# Nanobody variants against a bacterial glyoxalase/bleomycin resistance protein/dioxygenase

Target sequence: MDYKFSHIGIPTTENKNWDGFYEPGKIHYTEFNKDEYSIEWVKFDADSPMPELMRTVPHVAYFVDNMEDALQGKDILVDTFSPAEGVRVAFIKHNGTPVEFMEVKE

Starting nanobody, numbered sequentially along the chain: EVQLVESGGGLVQPGRSLTLSCAASGFAFRKAIMGWYRQAPGKQRELVAAIYQDVTNYADSVKGRFTISRDNAKNSIYLQMNSLRPEDTALYYCAAREGFYSPEDTYWGQGTQVTVSS

Co-folded model of the target and the binder:
């Protein structure tokens, strides 16, 4: 499996100049590619359905060529969803740490 | 100000190749998501290929025939188009996005015409 680093997601309770809001997850976010250090700052509304681990622990994200291959045998924290057109993501738990896989499609 | 300048379009016979180029300026090129889109007459603009760092994505209709690449030293992207077909005839646009998730932040070039006909 070939993993290419994408970003680090860091949850915060501080209000920031958000670039967007992912409503199904109740997640305010900044664009990681605009950040000098490839950080995605995220803030979850209190009613977010996302797991506590995702809401409290930073995650590392990697691009993968095939989501199904990447997820095989993994401890899935959040199964595959699409935060934007052409992008599928999923979260696994690795030694207590959330790891994000990102698959870019047409 | 952002500039995207496409070149390399032309009239070619089916089965031939072309290379498109796009020179970019006025934004943080290395951090941007770069891409090629095309629009045929009477059709909606569609993604052909995109590149972010070394991660690439292609429309199904061009996979195996087209290759996107980037040269950060020249602030440029390229589209190598092999095995061209009449259905590839379109105006090809270079595009840049500064936000990974936000397509509204897209800058567009003026386009370069590719015509594939016998």
């Amino acid at each position: 499996m070939d993993y290419k680093f994408s970003h680090i997601g860091i949850p915060t309770t501080e209000n920031k100049n958000w670039d967007g809001f992912y409503e199904p997850g109740k997640i305010h976010y900044t664009e990681f590619n605009k950040d000098e250090y490839s950080i995605e700052w995220v803030k979850f509304d209190a009613d977010s359905p996302m797991p506590e681990l995702m809401r409290t622990v930073p995650h590392v994200a990697y691009f993968v060529d095939n989501m199904e291959d990447a997820l095989q045998g993994k401890d899935i924290l959040v199964d595959t969803f699409s935060p934007a057109e052409g992008v599928r993501v999923a979260f696994i738990k690795h030694n207590g740490t959330p790891v994000e896989f990102m698959e870019v499609k047409e | 100000e952002v500039q995207l300048v496409e070149s390399g379009g032309g009239l070619v016979q089916p089965g031939r190749s072309l290379t498109l180029s796009c020179a970019a300026s006025g934004f943080a090129f290395r951090k941007a998501i770069m891409g090629w889109y095309r629009q045929a007459p009477g059709k909606q603009r569609e993604l052909v290929a995109a590149i972010y760092q070394d991660v690439t994505n292609y429309a199904d209709s061009v996979k195996g025939r087209f290759t996107i690449s980037r040269d950060n030293a020249k602030n440029s992207i390229y589209l190598q188009m092999n095995s061209l077909r009449p259905e590839d005839t379109a105006l090809y646009y270079c595009a840049a996005r500064e936000g990974f998730y936000s397509p509204e932040d897209t800058y567009w070039g003026q386009g370069t015409q590719v015509t594939v006909s016998s």

All structures and binding outcomes here are computer predictions, not measurements.

## Step 1

What does S102M do in the nanobody's CDR3?

Predicted binding is essentially unchanged, and the starting design remains the parent sequence. Methionine loses serine's side-chain hydrogen bond to target Glu31 but keeps the backbone one. Binder Tyr101 gains contact with target Ala84, which may compensate.

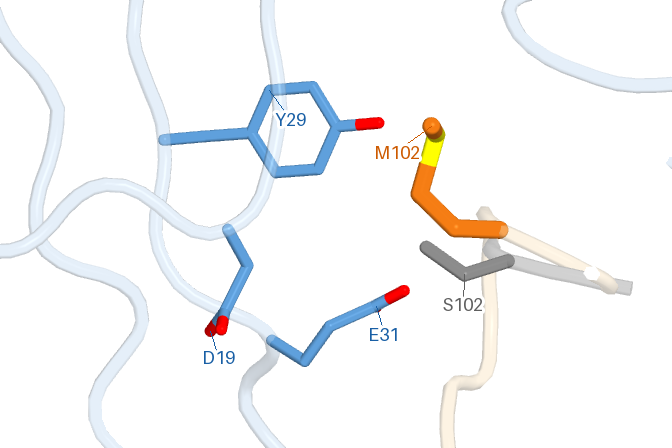
S102M near target Asp19, Tyr29 and Glu31, with the old side chain gray, the new one orange and target residues blue. Throughout, dashed lines are the polar contacts of just the one model drawn; the description keeps to bonds found in a majority of the models.

## Step 2

How does K31L/E98L, removing a charge from both CDR1 and CDR3, fare?

It ties with the parent sequence and is dropped. Both positions retain backbone hydrogen bonds to target Asn33, which need no particular side chain. Binder Ile33 gains packing there, while contacts with target Lys4, Lys105 and Glu106 thin out.

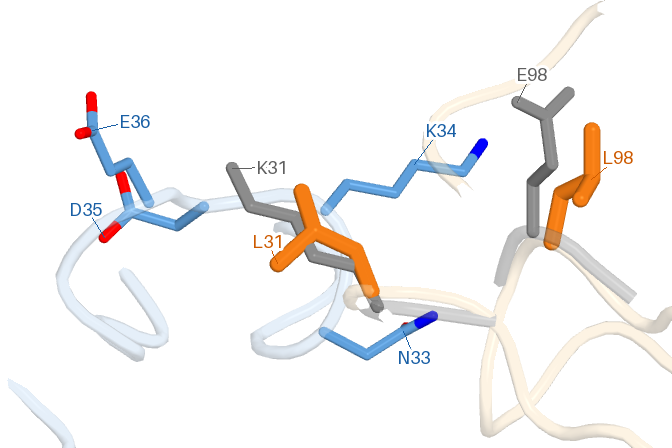
K31L/E98L beside target Asn33, Lys34, Asp35 and Glu36.

## Step 3

What follows from E98R/S102R, which puts two arginines in CDR3?

The result is a predicted gain, and this becomes the parent sequence. Arg98 keeps the backbone bond to target Asn33. Arg102 trades a side-chain bond to target Glu31 for packing against target Asp19 and a hydrogen bond to its backbone. Positive charge plausibly suits this acidic neighborhood, though neither mutation is isolated.

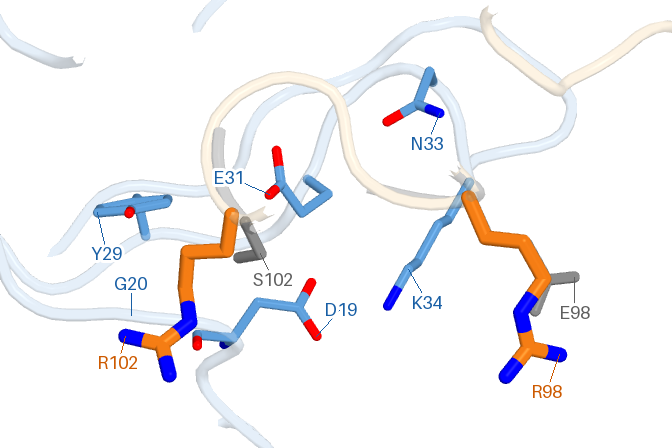
E98R/S102R with target Asp19, Glu31 and Asn33.

## Step 4

What is the effect of Y101T in CDR3?

It brings a large predicted loss and is rejected. Tyr101 lies against target Tyr29, Glu31, Phe32, Pro83, Ala84 and Met102. Threonine is probably too small to cover this largely nonpolar patch, and the variant cannot be placed reliably on the target.

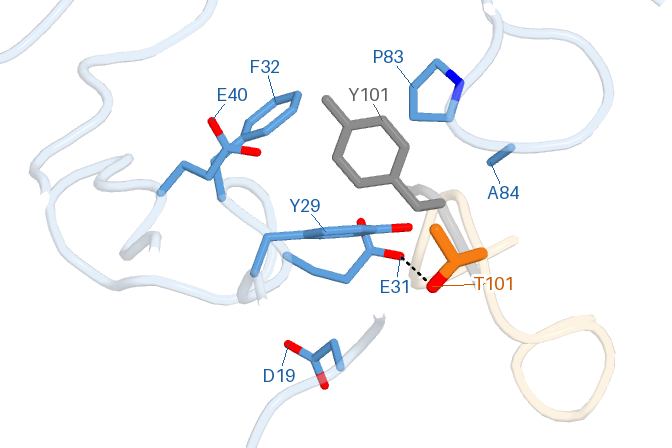
Y101T among target Tyr29, Phe32, Pro83 and Ala84.

## Step 5

How does D54F/N57G in CDR2 compare?

It is inferior by the score and is set aside. Phe54 only grazes target Lys4, losing aspartate's backbone hydrogen bond, and glycine has no side chain to replace Asn57 against target Val104. Either loss could be responsible.

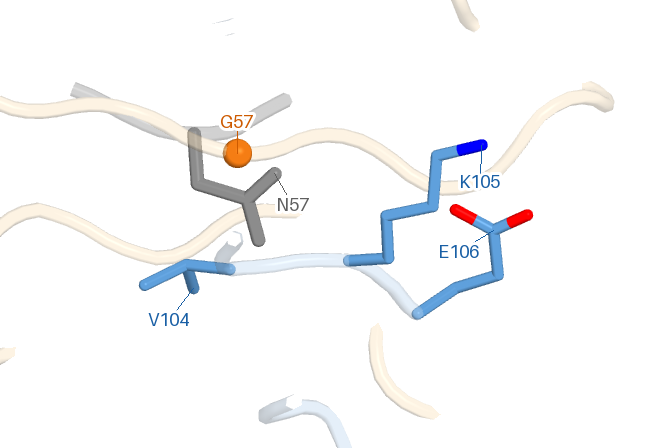
N57G opposite target Val104, Lys105 and Glu106.

## Step 6

What happens with Y52M/F100V, spanning CDR2 and CDR3?

The variant is predicted to bind far more weakly and is discarded. In the parent sequence, both rings meet target Phe32 and Phe63, and Phe100 also reaches target Val87 and Met102. No dependable bound arrangement emerges without them, suggesting that this aromatic cluster anchors the nanobody.

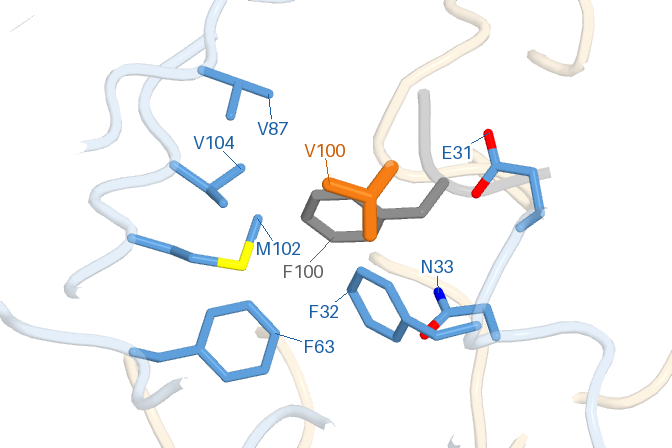
F100V facing target Phe32, Phe63, Val87 and Met102.

## Step 7

What comes of adding a side chain in CDR3 with G99L?

A predicted loss follows, so glycine stays. Gly99 hardly meets the target, whereas leucine rests against target Glu31 and Lys34. The added contacts do not explain the loss; perhaps the loop needs glycine's flexibility.

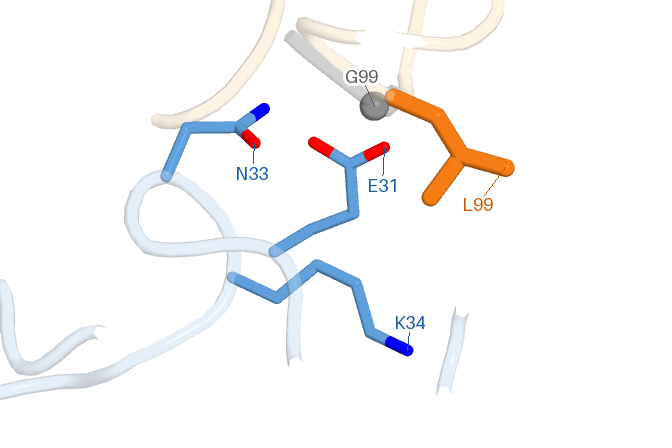
G99L near target Glu31, Asn33 and Lys34.

## Step 8

Where does K31L/D54F, in CDR1 and CDR2, rank?

It is far inferior by the score, and the parent sequence stands. Backbone hydrogen bonds disappear between position 31 and target Asn33 and between position 54 and target Lys4. Hydrophobic side chains may unsettle these polar sites, despite a new bond from binder Tyr101 to target Glu40.

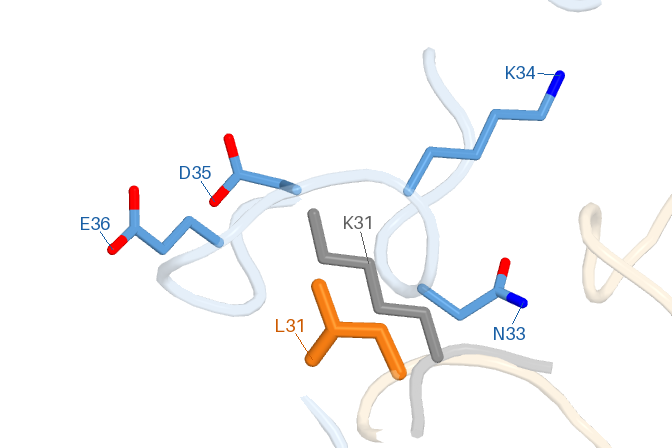
K31L alongside target Asn33 through Glu36.

## Step 9

How does the design respond to K31S/Y52E in the same loops?

The predicted loss is large, and neither mutation is kept. Lys31 bonds to target Asn33 through the backbone, and Tyr52 packs against target Phe32, Asn33 and Phe63. Glutamate probably suits those rings poorly, but the variant's placement is uncertain and serine may contribute.

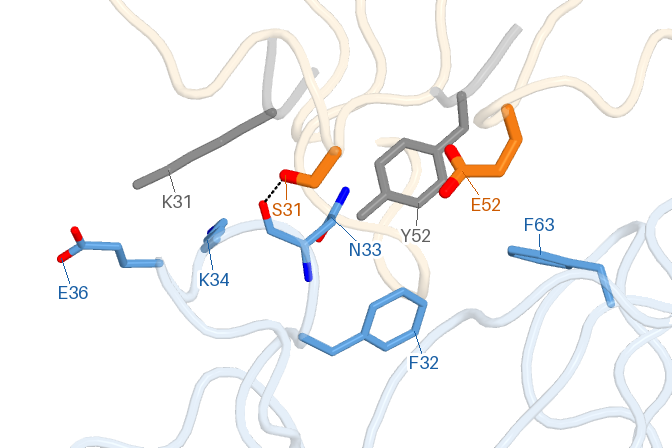
K31S/Y52E with target Phe32, Asn33 and Phe63.

## Step 10

What does N57V do in CDR2?

This variant is predicted to bind more tightly and becomes the parent sequence. Where asparagine packs only against target Val104, valine also reaches Lys105 and Glu106. Its compact, branched side chain likely fits the nonpolar portions of these residues.

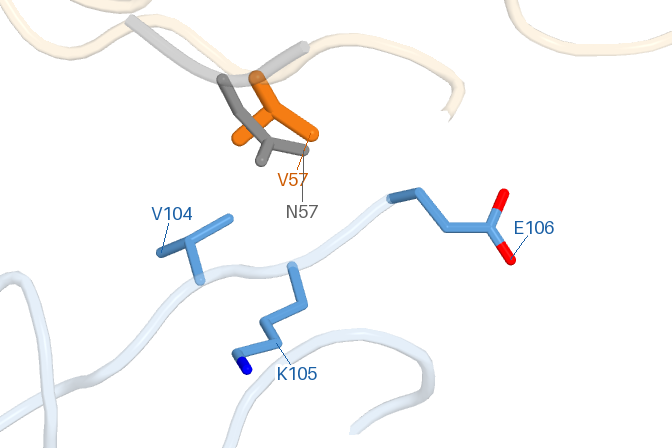
N57V beside target Val104, Lys105 and Glu106.

## Step 11

What results from R98A/Y101N in CDR3?

A large predicted loss rules it out. Asn101 retains contact with target Tyr29 and Glu31 and adds a hydrogen bond to the latter, but abandons Phe32, Pro83, Ala84 and Met102. Ala98 keeps its backbone bond, while binder Asp105 loses its salt bridge to target Lys34. The missing ring probably matters, as in step 4, though both mutations may contribute.

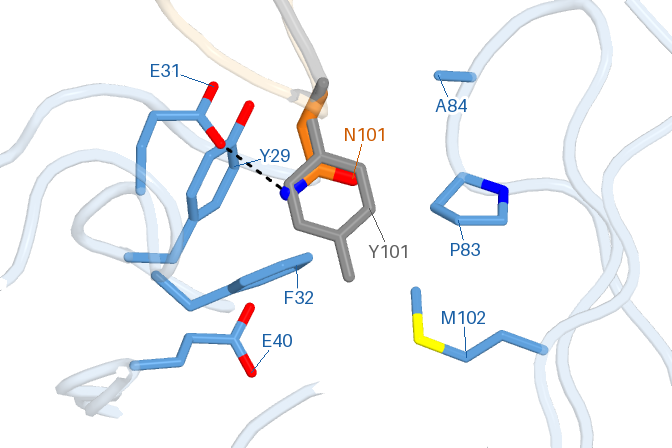
Y101N among target Tyr29, Glu31, Phe32 and Pro83.

## Step 12

How does R98T fare on its own?

It is inferior by the score, so arginine remains. The backbone bond to target Asn33 survives, but binder Tyr101 loses target Ala84 as binder Arg102 gains packing against target Glu31. Arginine may act indirectly, through charge or loop shape.

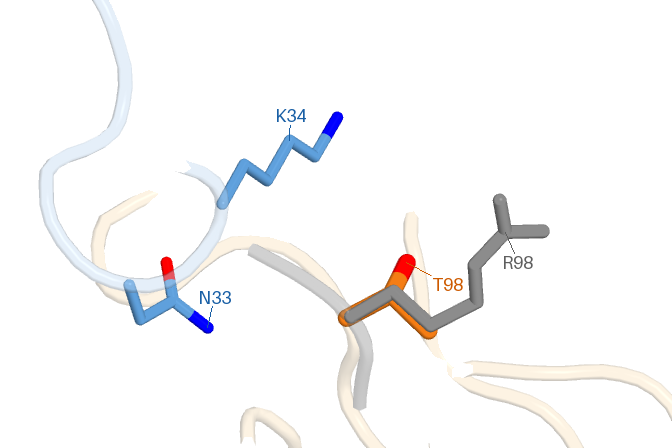
R98T near target Asn33 and Lys34.

## Step 13

What happens when V57Q places a longer, polar side chain in CDR2?

The design is predicted to bind more weakly, and valine is retained. Glutamine contacts target Val104 and Lys105 and hydrogen-bonds to the latter's backbone, but loses Glu106. Valine's packing appears to be worth more than that bond.

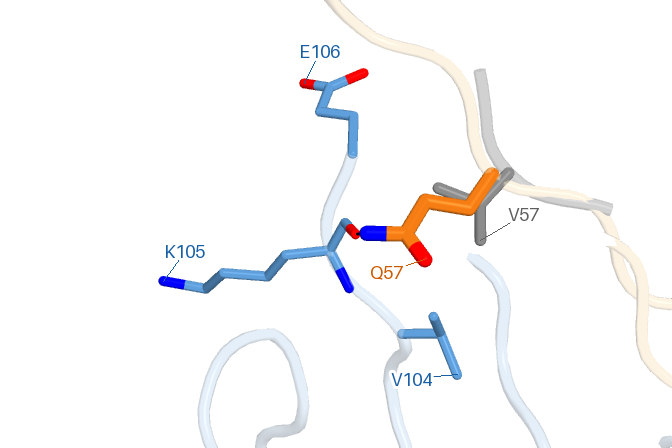
V57Q opposite target Val104, Lys105 and Glu106.

## Step 14

What does G99S/F100Y, adding two hydroxyls to CDR3, do?

It is far inferior by the score and is dropped. Ser99 gains a hydrogen bond to target Glu31. Tyr100 keeps most of phenylalanine's packing but loses the backbone bonds to target Glu31 and Asn33, and binder Asp54 releases target Lys4. Either mutation could be shifting how the nanobody sits.

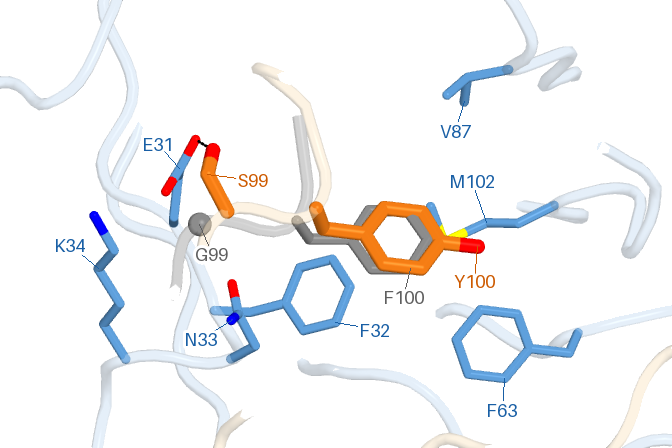
G99S/F100Y with target Glu31, Phe32, Asn33 and Phe63.

## Step 15

How does K31R/I33V in CDR1 compare?

It is superior by the score, and both mutations enter the parent sequence. Arg31 keeps lysine's backbone bond to target Asn33, adding packing and a hydrogen bond to that residue's backbone. Binder position 33 only brushes the target before and after. The contacts point to arginine, although the pair is tested together.

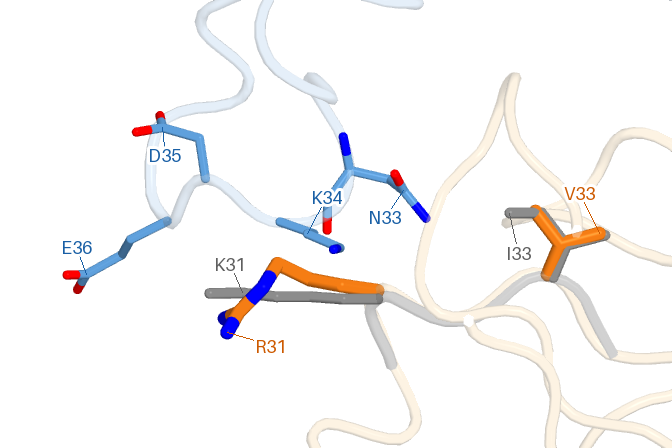
K31R/I33V beside target Asn33 through Glu36.

## Step 16

What is the effect of D54E/Y101W, in CDR2 and CDR3?

Predicted binding holds level, and the parent sequence is unchanged. Glu54 loses aspartate's packing and backbone bond with target Lys4. Trp101 covers most of tyrosine's patch, exchanging target Ala84 for Val87 and hydrogen-bonding to target Glu40. Another large aromatic seems acceptable, though opposing effects may cancel.

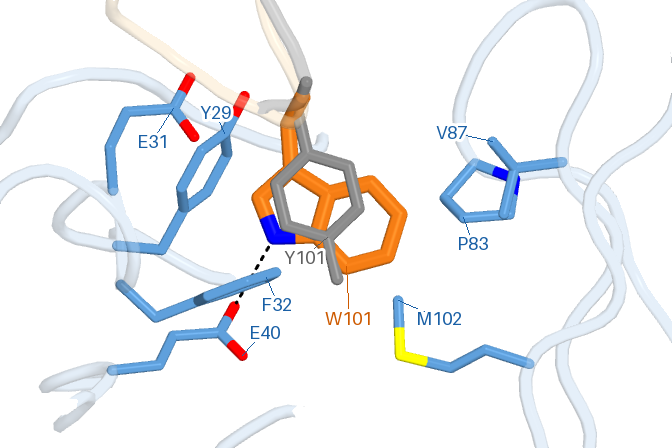
Y101W among target Tyr29, Phe32, Glu40 and Val87.

## Step 17

What does F100V do alone in CDR3?

It causes a large predicted loss, so phenylalanine stays. Valine preserves the backbone bonds to target Glu31 and Asn33 and still meets Phe32, but no longer reaches Phe63 or Met102. The ring's reach into this hydrophobic patch therefore seems important.

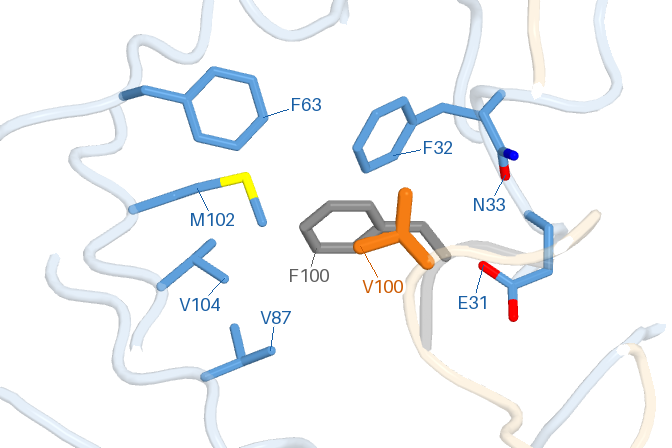
F100V facing target Phe32, Phe63 and Met102.

## Step 18

How does R31L in CDR1 fare?

It is predicted to bind more weakly, and arginine is kept. Leucine retains the original backbone bond to target Asn33 but loses arginine's additional bond and packing, supporting a role for that long polar side chain.

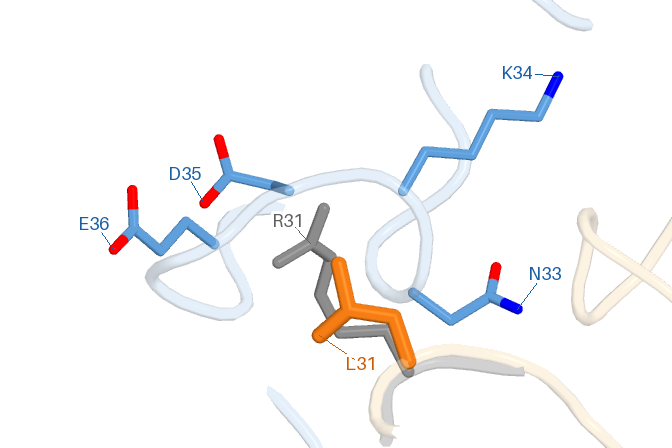
R31L alongside target Asn33 through Glu36.

## What the predictions favor

The best design carries K31R/I33V/N57V/E98R/S102R, from steps 3, 10 and 15, and is far superior to the start by the score.

Its sequence: EVQLVESGGGLVQPGRSLTLSCAASGFAFRRAVMGWYRQAPGKQRELVAAIYQDVTVYADSVKGRFTISRDNAKNSIYLQMNSLRPEDTALYYCAARRGFYRPEDTYWGQGTQVTVSS

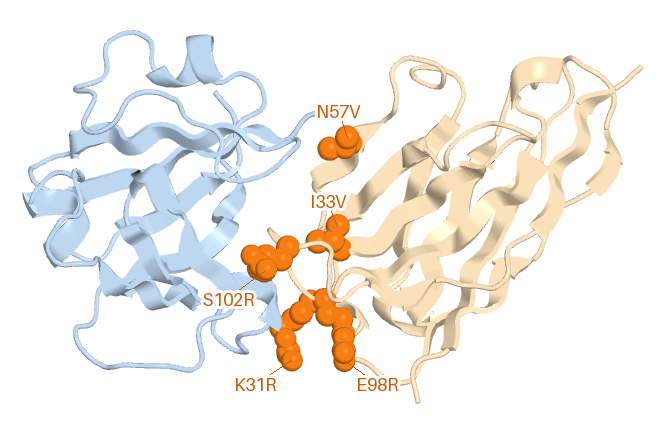
The whole final complex, with the target pale blue, the binder pale orange and side chains that differ from the start as orange spheres.

The predictions favor an aromatic core on the binder: Tyr52 and Phe100 against target Phe32 and Phe63, and tyrosine, or possibly tryptophan, at 101 across target Tyr29, Phe32 and Pro83. Single mutations support positions 100 and 101, while the case for 52 rests on paired ones.

Around this core, they favor binder Arg31 against target Asn33, compact Val57 along target Val104 to Glu106, and arginines at binder positions 98 and 102, the latter reaching target Asp19. Binder Gly99 is best left in place, as is Asp54 with its backbone bond to target Lys4.

They disfavor shrinking the aromatic residues, adding bulk at binder position 99, and disturbing the backbone hydrogen bonds to target Glu31 and Asn33. An extra hydrogen bond elsewhere does not make up for losing core packing in these models.